# Mutating an antibody Fv against an ArpU family transcriptional regulator

Target, an ArpU family transcriptional regulator: MLELFREIDEKATQVKAKKILQIYRRLCRIAGSEYTVRSASAFSDQPRSKNNQPSKGLETFVVKRLDAEREKAEIDKAISLLSSDMYKEILIRRFCKARQCSNICIYMDLDLSESEFYREQSKALLEFAEWYKAGELLVFKP

Starting Fv, with VH and VL each numbered sequentially: VH: QVQLVQSGAEVKKPGASVKVSCKAFGYTFTSHLIHWVRQAPGQGLEWVGWIRPIDGITNYAQKFQGRVTMTRDTSISTAYMELSRLRSDDTAVYYCARAIYYPHVLAIWGQGTMVTVSS VL: DIQMTQSPSSVSASVGDRVTIACRASESVYNRLNWYQQRPGKAPQLLIYAASNLVSGVPSRFSGSGSGTDFTLTINSLQPEDFATYYCQQAYSLRATFGGGTKLEIK

The predicted pose of the binder on its target:
Amino acid sequence: MLELFREIDEKATQVKAKKILQIYRRLCRIAGSEYTVRSASAFSDQPRSKNNQPSKGLETFVVKRLDAEREKAEIDKAISLLSSDMYKEILIRRFCKARQCSNICIYMDLDLSESEFYREQSKALLEFAEWYKAGELLVFKP
Amino acid sequence: QVQLVQSGAEVKKPGASVKVSCKAFGYTFTSHLIHWVRQAPGQGLEWVGWIRPIDGITNYAQKFQGRVTMTRDTSISTAYMELSRLRSDDTAVYYCARAIYYPHVLAIWGQGTMVTVSS
Amino acid sequence: DIQMTQSPSSVSASVGDRVTIACRASESVYNRLNWYQQRPGKAPQLLIYAASNLVSGVPSRFSGSGSGTDFTLTINSLQPEDFATYYCQQAYSLRATFGGGTKLEIK
Repeated sequence: MLELFREIDEKATQVKAKKILQIYRRLCRIAGSEYTVRSASAFSDQPRSKNNQPSKGLETFVVKRLDAEREKAEIDKAISLLSSDMYKEILIRRFCKARQCSNICIYMDLDLSESEFYREQSKALLEFAEWYKAGELLVFKP
Repeated sequence: QVQLVQSGAEVKKPGASVKVSCKAFGYTFTSHLIHWVRQAPGQGLEWVGWIRPIDGITNYAQKFQGRVTMTRDTSISTAYMELSRLRSDDTAVYYCARAIYYPHVLAIWGQGTMVTVSS
Repeated sequence: DIQMTQSPSSVSASVGDRVTIACRASESVYNRLNWYQQRPGKAPQLLIYAASNLVSGVPSRFSGSGSGTDFTLTINSLQPEDFATYYCQQAYSLRATFGGGTKLEIK
């Protein structure tokens, strides 16, 4: 059989992967902030005679939180499937941990040269793109 | 030329095990998943599982958990599927296939290995 | 696991006919659906990936459409070599699953 498929555009794929990973901390804040606010609001001891039915604003907030949790889970799953602990450490430290470190801090902490760090990050981003939503981020050359 | 070449036909008795091999040619063996798919005579395709050759992690269809083991030897670019405690309804052609583009797009298939389980 | 249901299980058609084959997933697989052709005695061959992308070399009379749970393979102007069995396969979950197949026979 003749092998007739297009090559992956690695740079374009890495750009897409980076864009998805860049929203991870925002997803955590939406899910966490809504959960914290909801817990306090949901257990408020307001007069029982007043109806505590969800308002439109509260219902929208709950839906937004659930969507954020779902999208965060997709990123978490793809990271868990990376074949190298180094890839995981790079992506988690750069995009996922609450305290964001500069790239310099990351590669010094991981005992990598600058060139090793960017080379390994590029590999990590490509592998992430292969697993995230079963390859949704892959871009093919024309 | 990218291709997958499988081991020859096997005849086994119920209760035995079978190990089918799949040798890869023409590409970097560790760069792609290898899937296993079977087809009983006159029946449809049934997914068995995949192995990631670089680190050996696997994922099996629920029906085969506990009976199937997928392994590989990266030094000879070969994947293996072993099915134990064989039953007559395990009689099938077993295919290996390489994923491309996405983890589960199976563009390159081996020729198949007939495994017959009879008393 | 995600169940894939194909219909019909078989189709009789003549050369030149247009045939459609349906595939339904038990939950959304987005556009992560592939189609395979299998001729008698041969290994399956990939026709379409990601619902609608033809593999290079596949004749343009083949097309795929759909997203979410409902997908269609269409063959325009059937040729003699198109009489085979067709399988859909979801590629979204870690555990791939195939549809039951649709056998396309000459009328």

All structures and binding effects described here were predicted by computation, not measured.

## 1. VH Y102N

In the starting Fv, the first reference, VH Tyr102 of CDR-H3 lay against target Ala134, Gly135, Leu138 and Phe140. The Y102N variant was predicted to bind more loosely than the reference. Its binding geometry was uncertain, but a small, polar asparagine probably could not cover this largely nonpolar patch as the ring had.

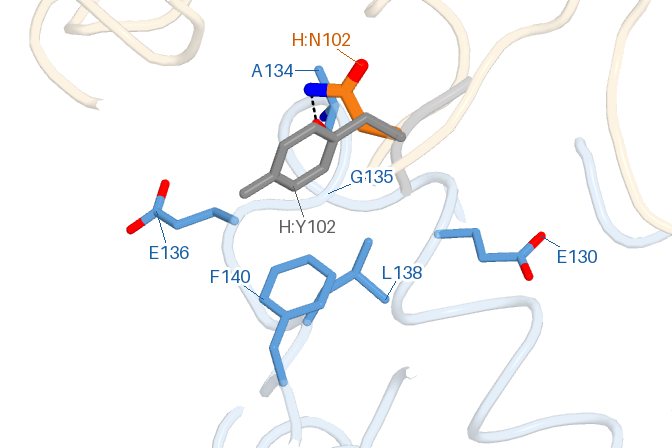
VH Y102N near target Ala134, Gly135, Leu138 and Phe140, with the old side chain gray, the new one orange and target residues blue. Dashes in these pictures mark polar contacts in a single prediction; a bond that most other predictions lack is treated as absent in the text.

## 2. VH Y101S

The neighboring VH Tyr101 touched target Phe5 and Phe140. Here Y101S lowered predicted binding. No reliable structure emerged, although serine plausibly left a gap where a ring had met the two phenylalanines.

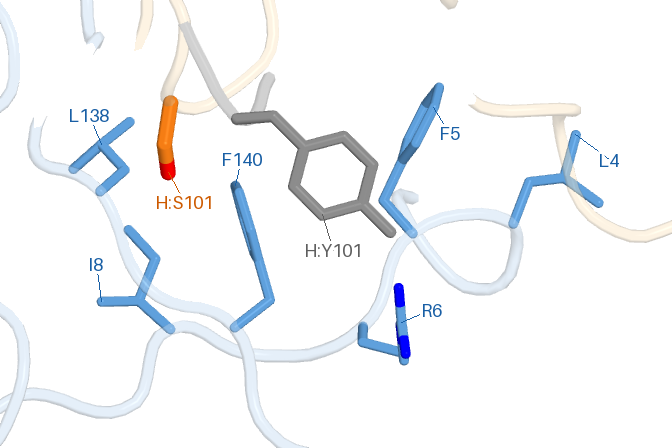
VH Y101S with target Phe5, Ile8 and Phe140.

## 3. VH P103K

VH Pro103, also in CDR-H3, rested on target Trp131 and Ala134. P103K made computed binding weaker. The lysine could not be placed with confidence. Losing proline may have relaxed the loop, and a long, charged side chain may have fitted this nonpolar spot poorly.

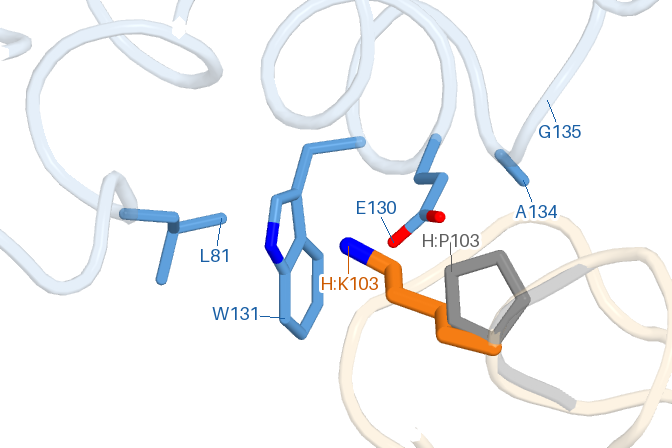
VH P103K laid onto the reference pose, near target Trp131 and Ala134.

## 4. VH I100R + VH P103G

This variant replaced both VH Ile100, which contacted target Phe5 from CDR-H3, and the proline beside target Trp131 and Ala134. It was expected to bind less tightly than the reference. Its contacts remained unresolved, and the cost could have come from the arginine's charge, the glycine's flexibility or both.

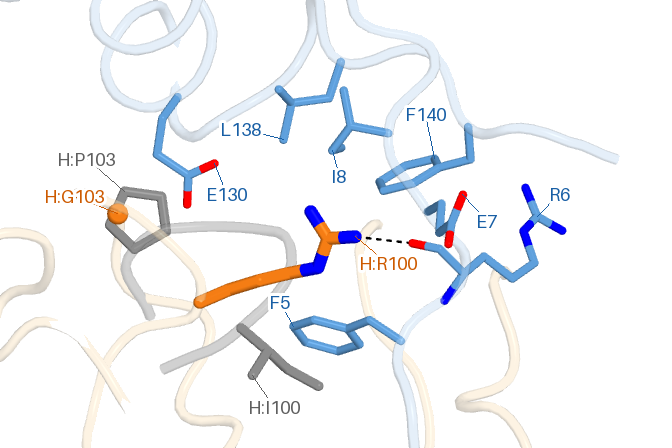
VH I100R + VH P103G with target Phe5, Ile8, Glu130 and Phe140.

## 5. VH Y102D + VL Y49M

VH Tyr102 covered the patch around target Leu138 and Phe140, whereas the framework residue VL Tyr49 had no consistent target contact. Here Y102D + Y49M reduced modelled binding, and no dependable pose was obtained. A carboxylate on a nonpolar patch would be unfavorable, consistent with the asparagine result, but the methionine's share could not be separated.

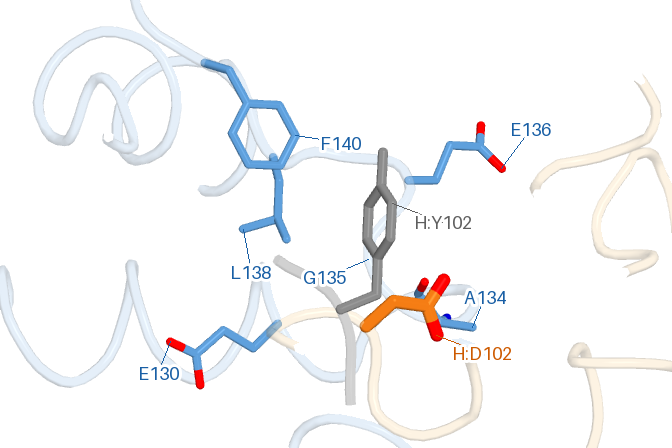
VH Y102D with target Ala134, Gly135, Leu138 and Phe140.

## 6. VH R52Y + VH I100A

VH Arg52 of CDR-H2 hydrogen-bonded to the backbone of target Leu81 and touched target Ser83 and Trp131, while VH Ile100 met target Phe5. R52Y + I100A weakened predicted binding, so the starting Fv remained the reference. The complex was too uncertain to interpret. Loss of either the hydrogen bond or the isoleucine's bulk might have been responsible.

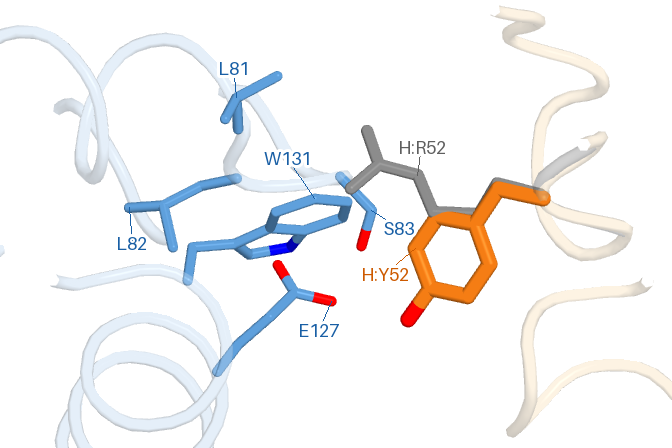
VH R52Y laid onto the reference pose, near target Leu81, Ser83 and Trp131.

## 7. VL R32K

VL Arg32 of CDR-L1 hydrogen-bonded to the backbones of target Ala134 and Gly135 and lay against that alanine. The R32K variant was predicted to bind far more tightly and became the reference.

Lysine kept the contact with target Ala134 but neither hydrogen bond, and VH Tyr101 lost touch with target Phe5. These contacts did not explain the gain. The smaller charged group may simply have been easier to accommodate beside this target loop.

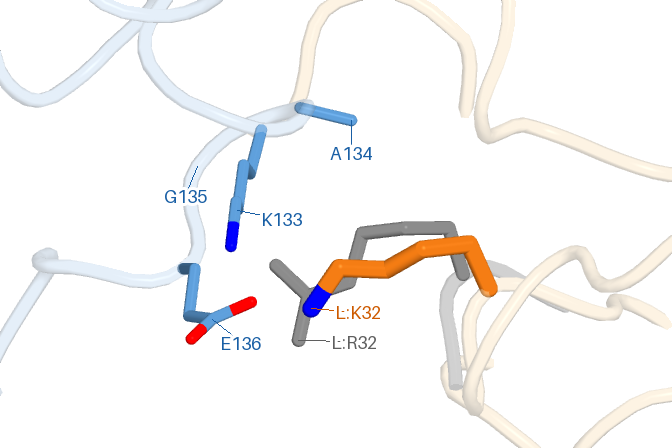
VL R32K with target Lys133, Ala134, Gly135 and Glu136.

## 8. VL S56Y

VL Ser56 of CDR-L2 only grazed target Leu4. Here S56Y kept predicted binding about steady and was not carried forward. The tyrosine reached target Leu2, but an added contact so near the end of the chain was perhaps too peripheral to matter by itself.

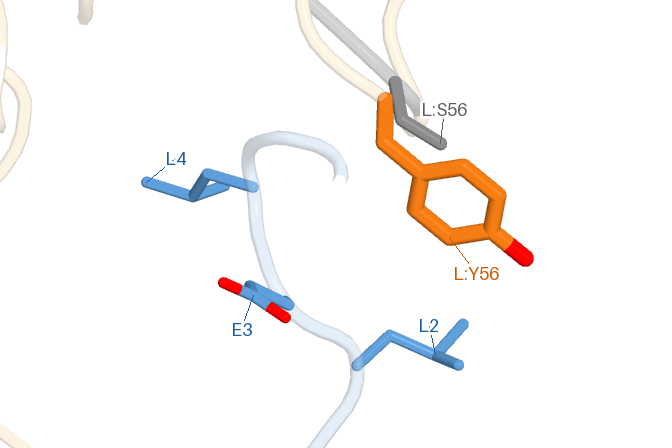
VL S56Y with target Leu2, Glu3 and Leu4.

## 9. VH I100H

VH Ile100 offered target Phe5 a purely nonpolar side chain. I100H made computed binding stronger and joined VL R32K in the reference.

The histidine hydrogen-bonded to the backbone of target Leu4 and sat against target Leu4 and Phe140. Its imidazole ring probably suited the site by combining a flat packing surface with a polar atom able to engage the main chain.

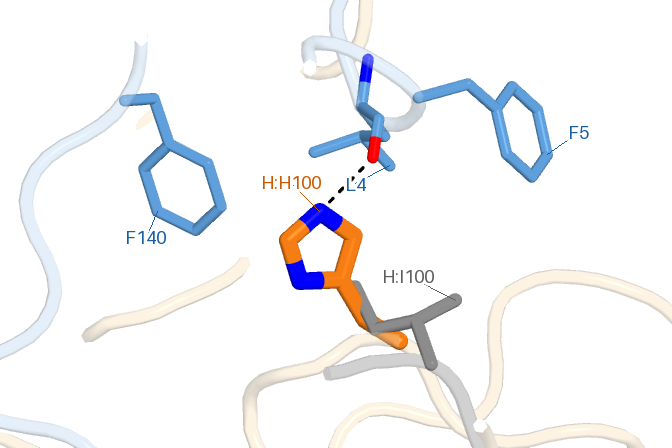
VH I100H with target Leu4, Phe5 and Phe140.

## 10. VH R52H

In the updated reference, VH Arg52 still bonded to the backbone of target Leu81 and touched target Ser83. The R52H variant was predicted to bind far more loosely and was set aside. No trustworthy pose resulted, but this single mutation isolated the arginine's importance. Histidine, and possibly tyrosine before it, presumably could not reproduce the flexible reach and hydrogen bonding of arginine.

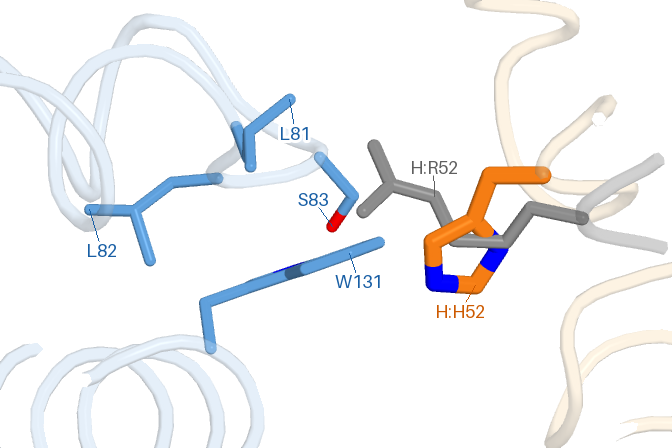
VH R52H with target Leu81, Ser83 and Trp131.

## 11. VL L94I

VL Leu94 of CDR-L3 bridged target Leu81 and Trp131. Here L94I lowered expected binding, and leucine was retained. Isoleucine touched only target Leu81. Because the two side chains are isomers, shape was the likely cause: branching nearer the backbone apparently cost the tryptophan contact.

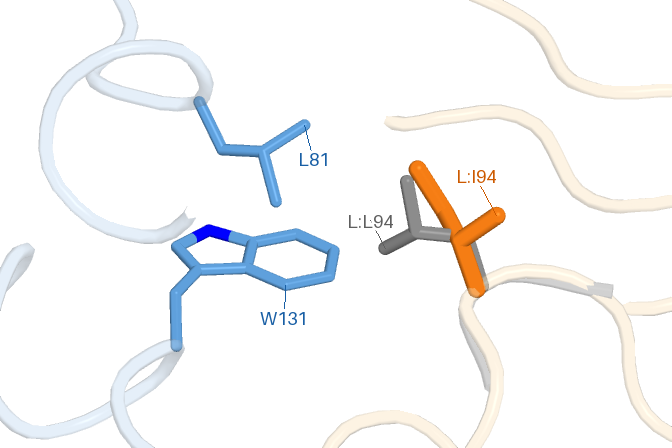
VL L94I with target Leu81 and Trp131.

## 12. VH Y101H + VL Y49I

By this stage VH Tyr101 contacted target Ile8 and Phe140, and VL Tyr49 contacted target Leu4. Y101H + Y49I strengthened predicted binding, and both mutations entered the reference.

VH His101 preserved the tyrosine's contacts, while VL Ile49 met target Leu2. Nearby, VL Leu54 and VL Ser56 gained backbone-to-backbone hydrogen bonds with target Leu2, and the serine also bonded to target Glu3. The smaller framework residue may have let the target's N-terminus settle along CDR-L2, but neither mutation was tested alone, so the gain belonged to the pair.

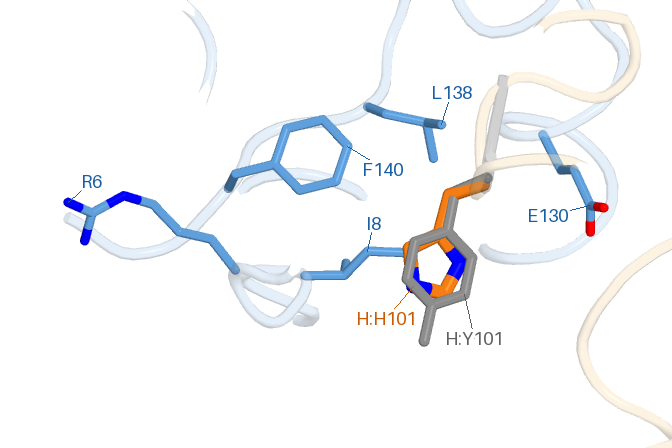
VH Y101H with target Ile8, Glu130 and Phe140.

## 13. VH Y102I

VH Tyr102 now lay across target Gly135, Leu138 and Phe140. The Y102I variant was computed to bind more loosely than the reference and was dropped.

Isoleucine reached only target Phe140. VH His101 gained a hydrogen bond to target Glu130 but left target Phe140, and VL Lys32 lost a salt bridge that it had by then formed with target Glu136. Together with the polar replacements, this suggested that the site needed a broad ring and that hydrophobicity alone was insufficient.

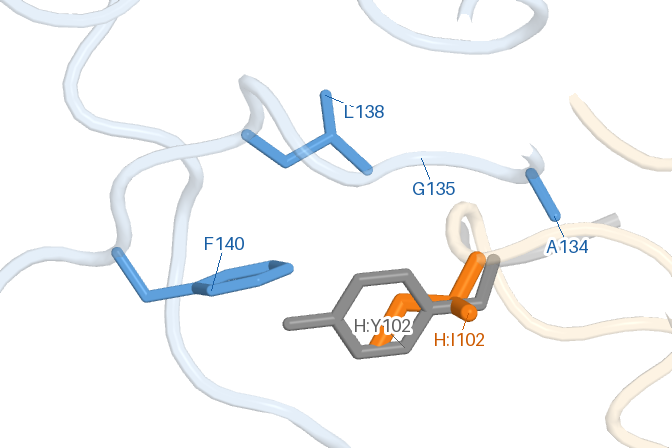
VH Y102I with target Gly135, Leu138 and Phe140.

## 14. VH P103I

VH Pro103 still sat against target Trp131 and Ala134. P103I made predicted binding far weaker, leaving the reference unchanged. The new contacts could not be established. Since both a charged and a nonpolar replacement had lost ground, proline's compact shape or its restraint of the backbone was probably what counted.

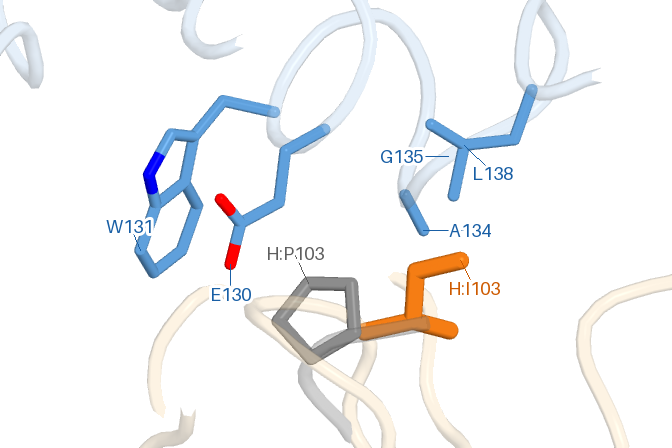
VH P103I laid onto the reference pose, near target Trp131 and Ala134.

## The final design and the target's preferences

The best variant carried VH I100H + VH Y101H + VL R32K + VL Y49I. It was predicted to bind far more strongly than the starting Fv, and its interface was modelled with confidence.

Final Fv: VH: QVQLVQSGAEVKKPGASVKVSCKAFGYTFTSHLIHWVRQAPGQGLEWVGWIRPIDGITNYAQKFQGRVTMTRDTSISTAYMELSRLRSDDTAVYYCARAHHYPHVLAIWGQGTMVTVSS VL: DIQMTQSPSSVSASVGDRVTIACRASESVYNKLNWYQQRPGKAPQLLIIAASNLVSGVPSRFSGSGSGTDFTLTINSLQPEDFATYYCQQAYSLRATFGGGTKLEIK

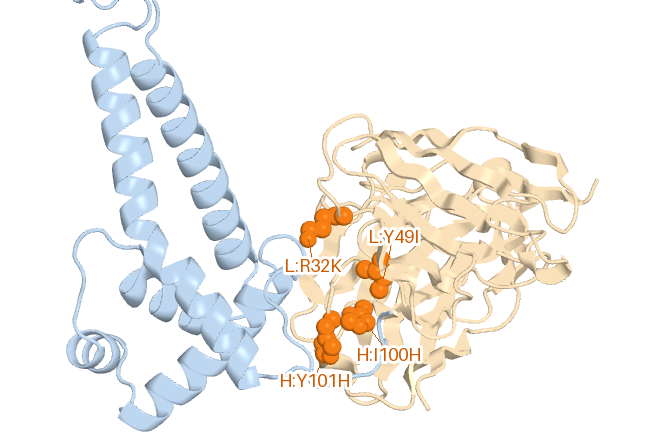
The whole final complex, with the target pale blue, the binder pale orange and side chains that differ from the start as orange spheres.

The predictions favored a CDR-H3 built from rings: a hydrogen-bonding histidine at VH 100, histidine or tyrosine at VH 101, tyrosine at VH 102 and proline at VH 103. The first three gathered around target Phe140. The proline met target Trp131 alongside VL Leu94 and the unmutated VH Leu33 and VH Trp50.

Around this core, the models preferred arginine at VH 52, bonded to the backbone of target Leu81, but lysine at VL 32, which in the final complex engaged target Glu136 and the backbone of target Lys133. They also favored isoleucine at VL 49 when paired with VH His101, with CDR-L2 bonded along the target's N-terminus.

The predictions argued against small or aliphatic replacements for VH Tyr102, serine at VH 101, and giving up VH Pro103 or VH Arg52. They also argued against treating similar side chains as interchangeable, since leucine outperformed isoleucine at VL 94 and lysine far outperformed arginine at VL 32.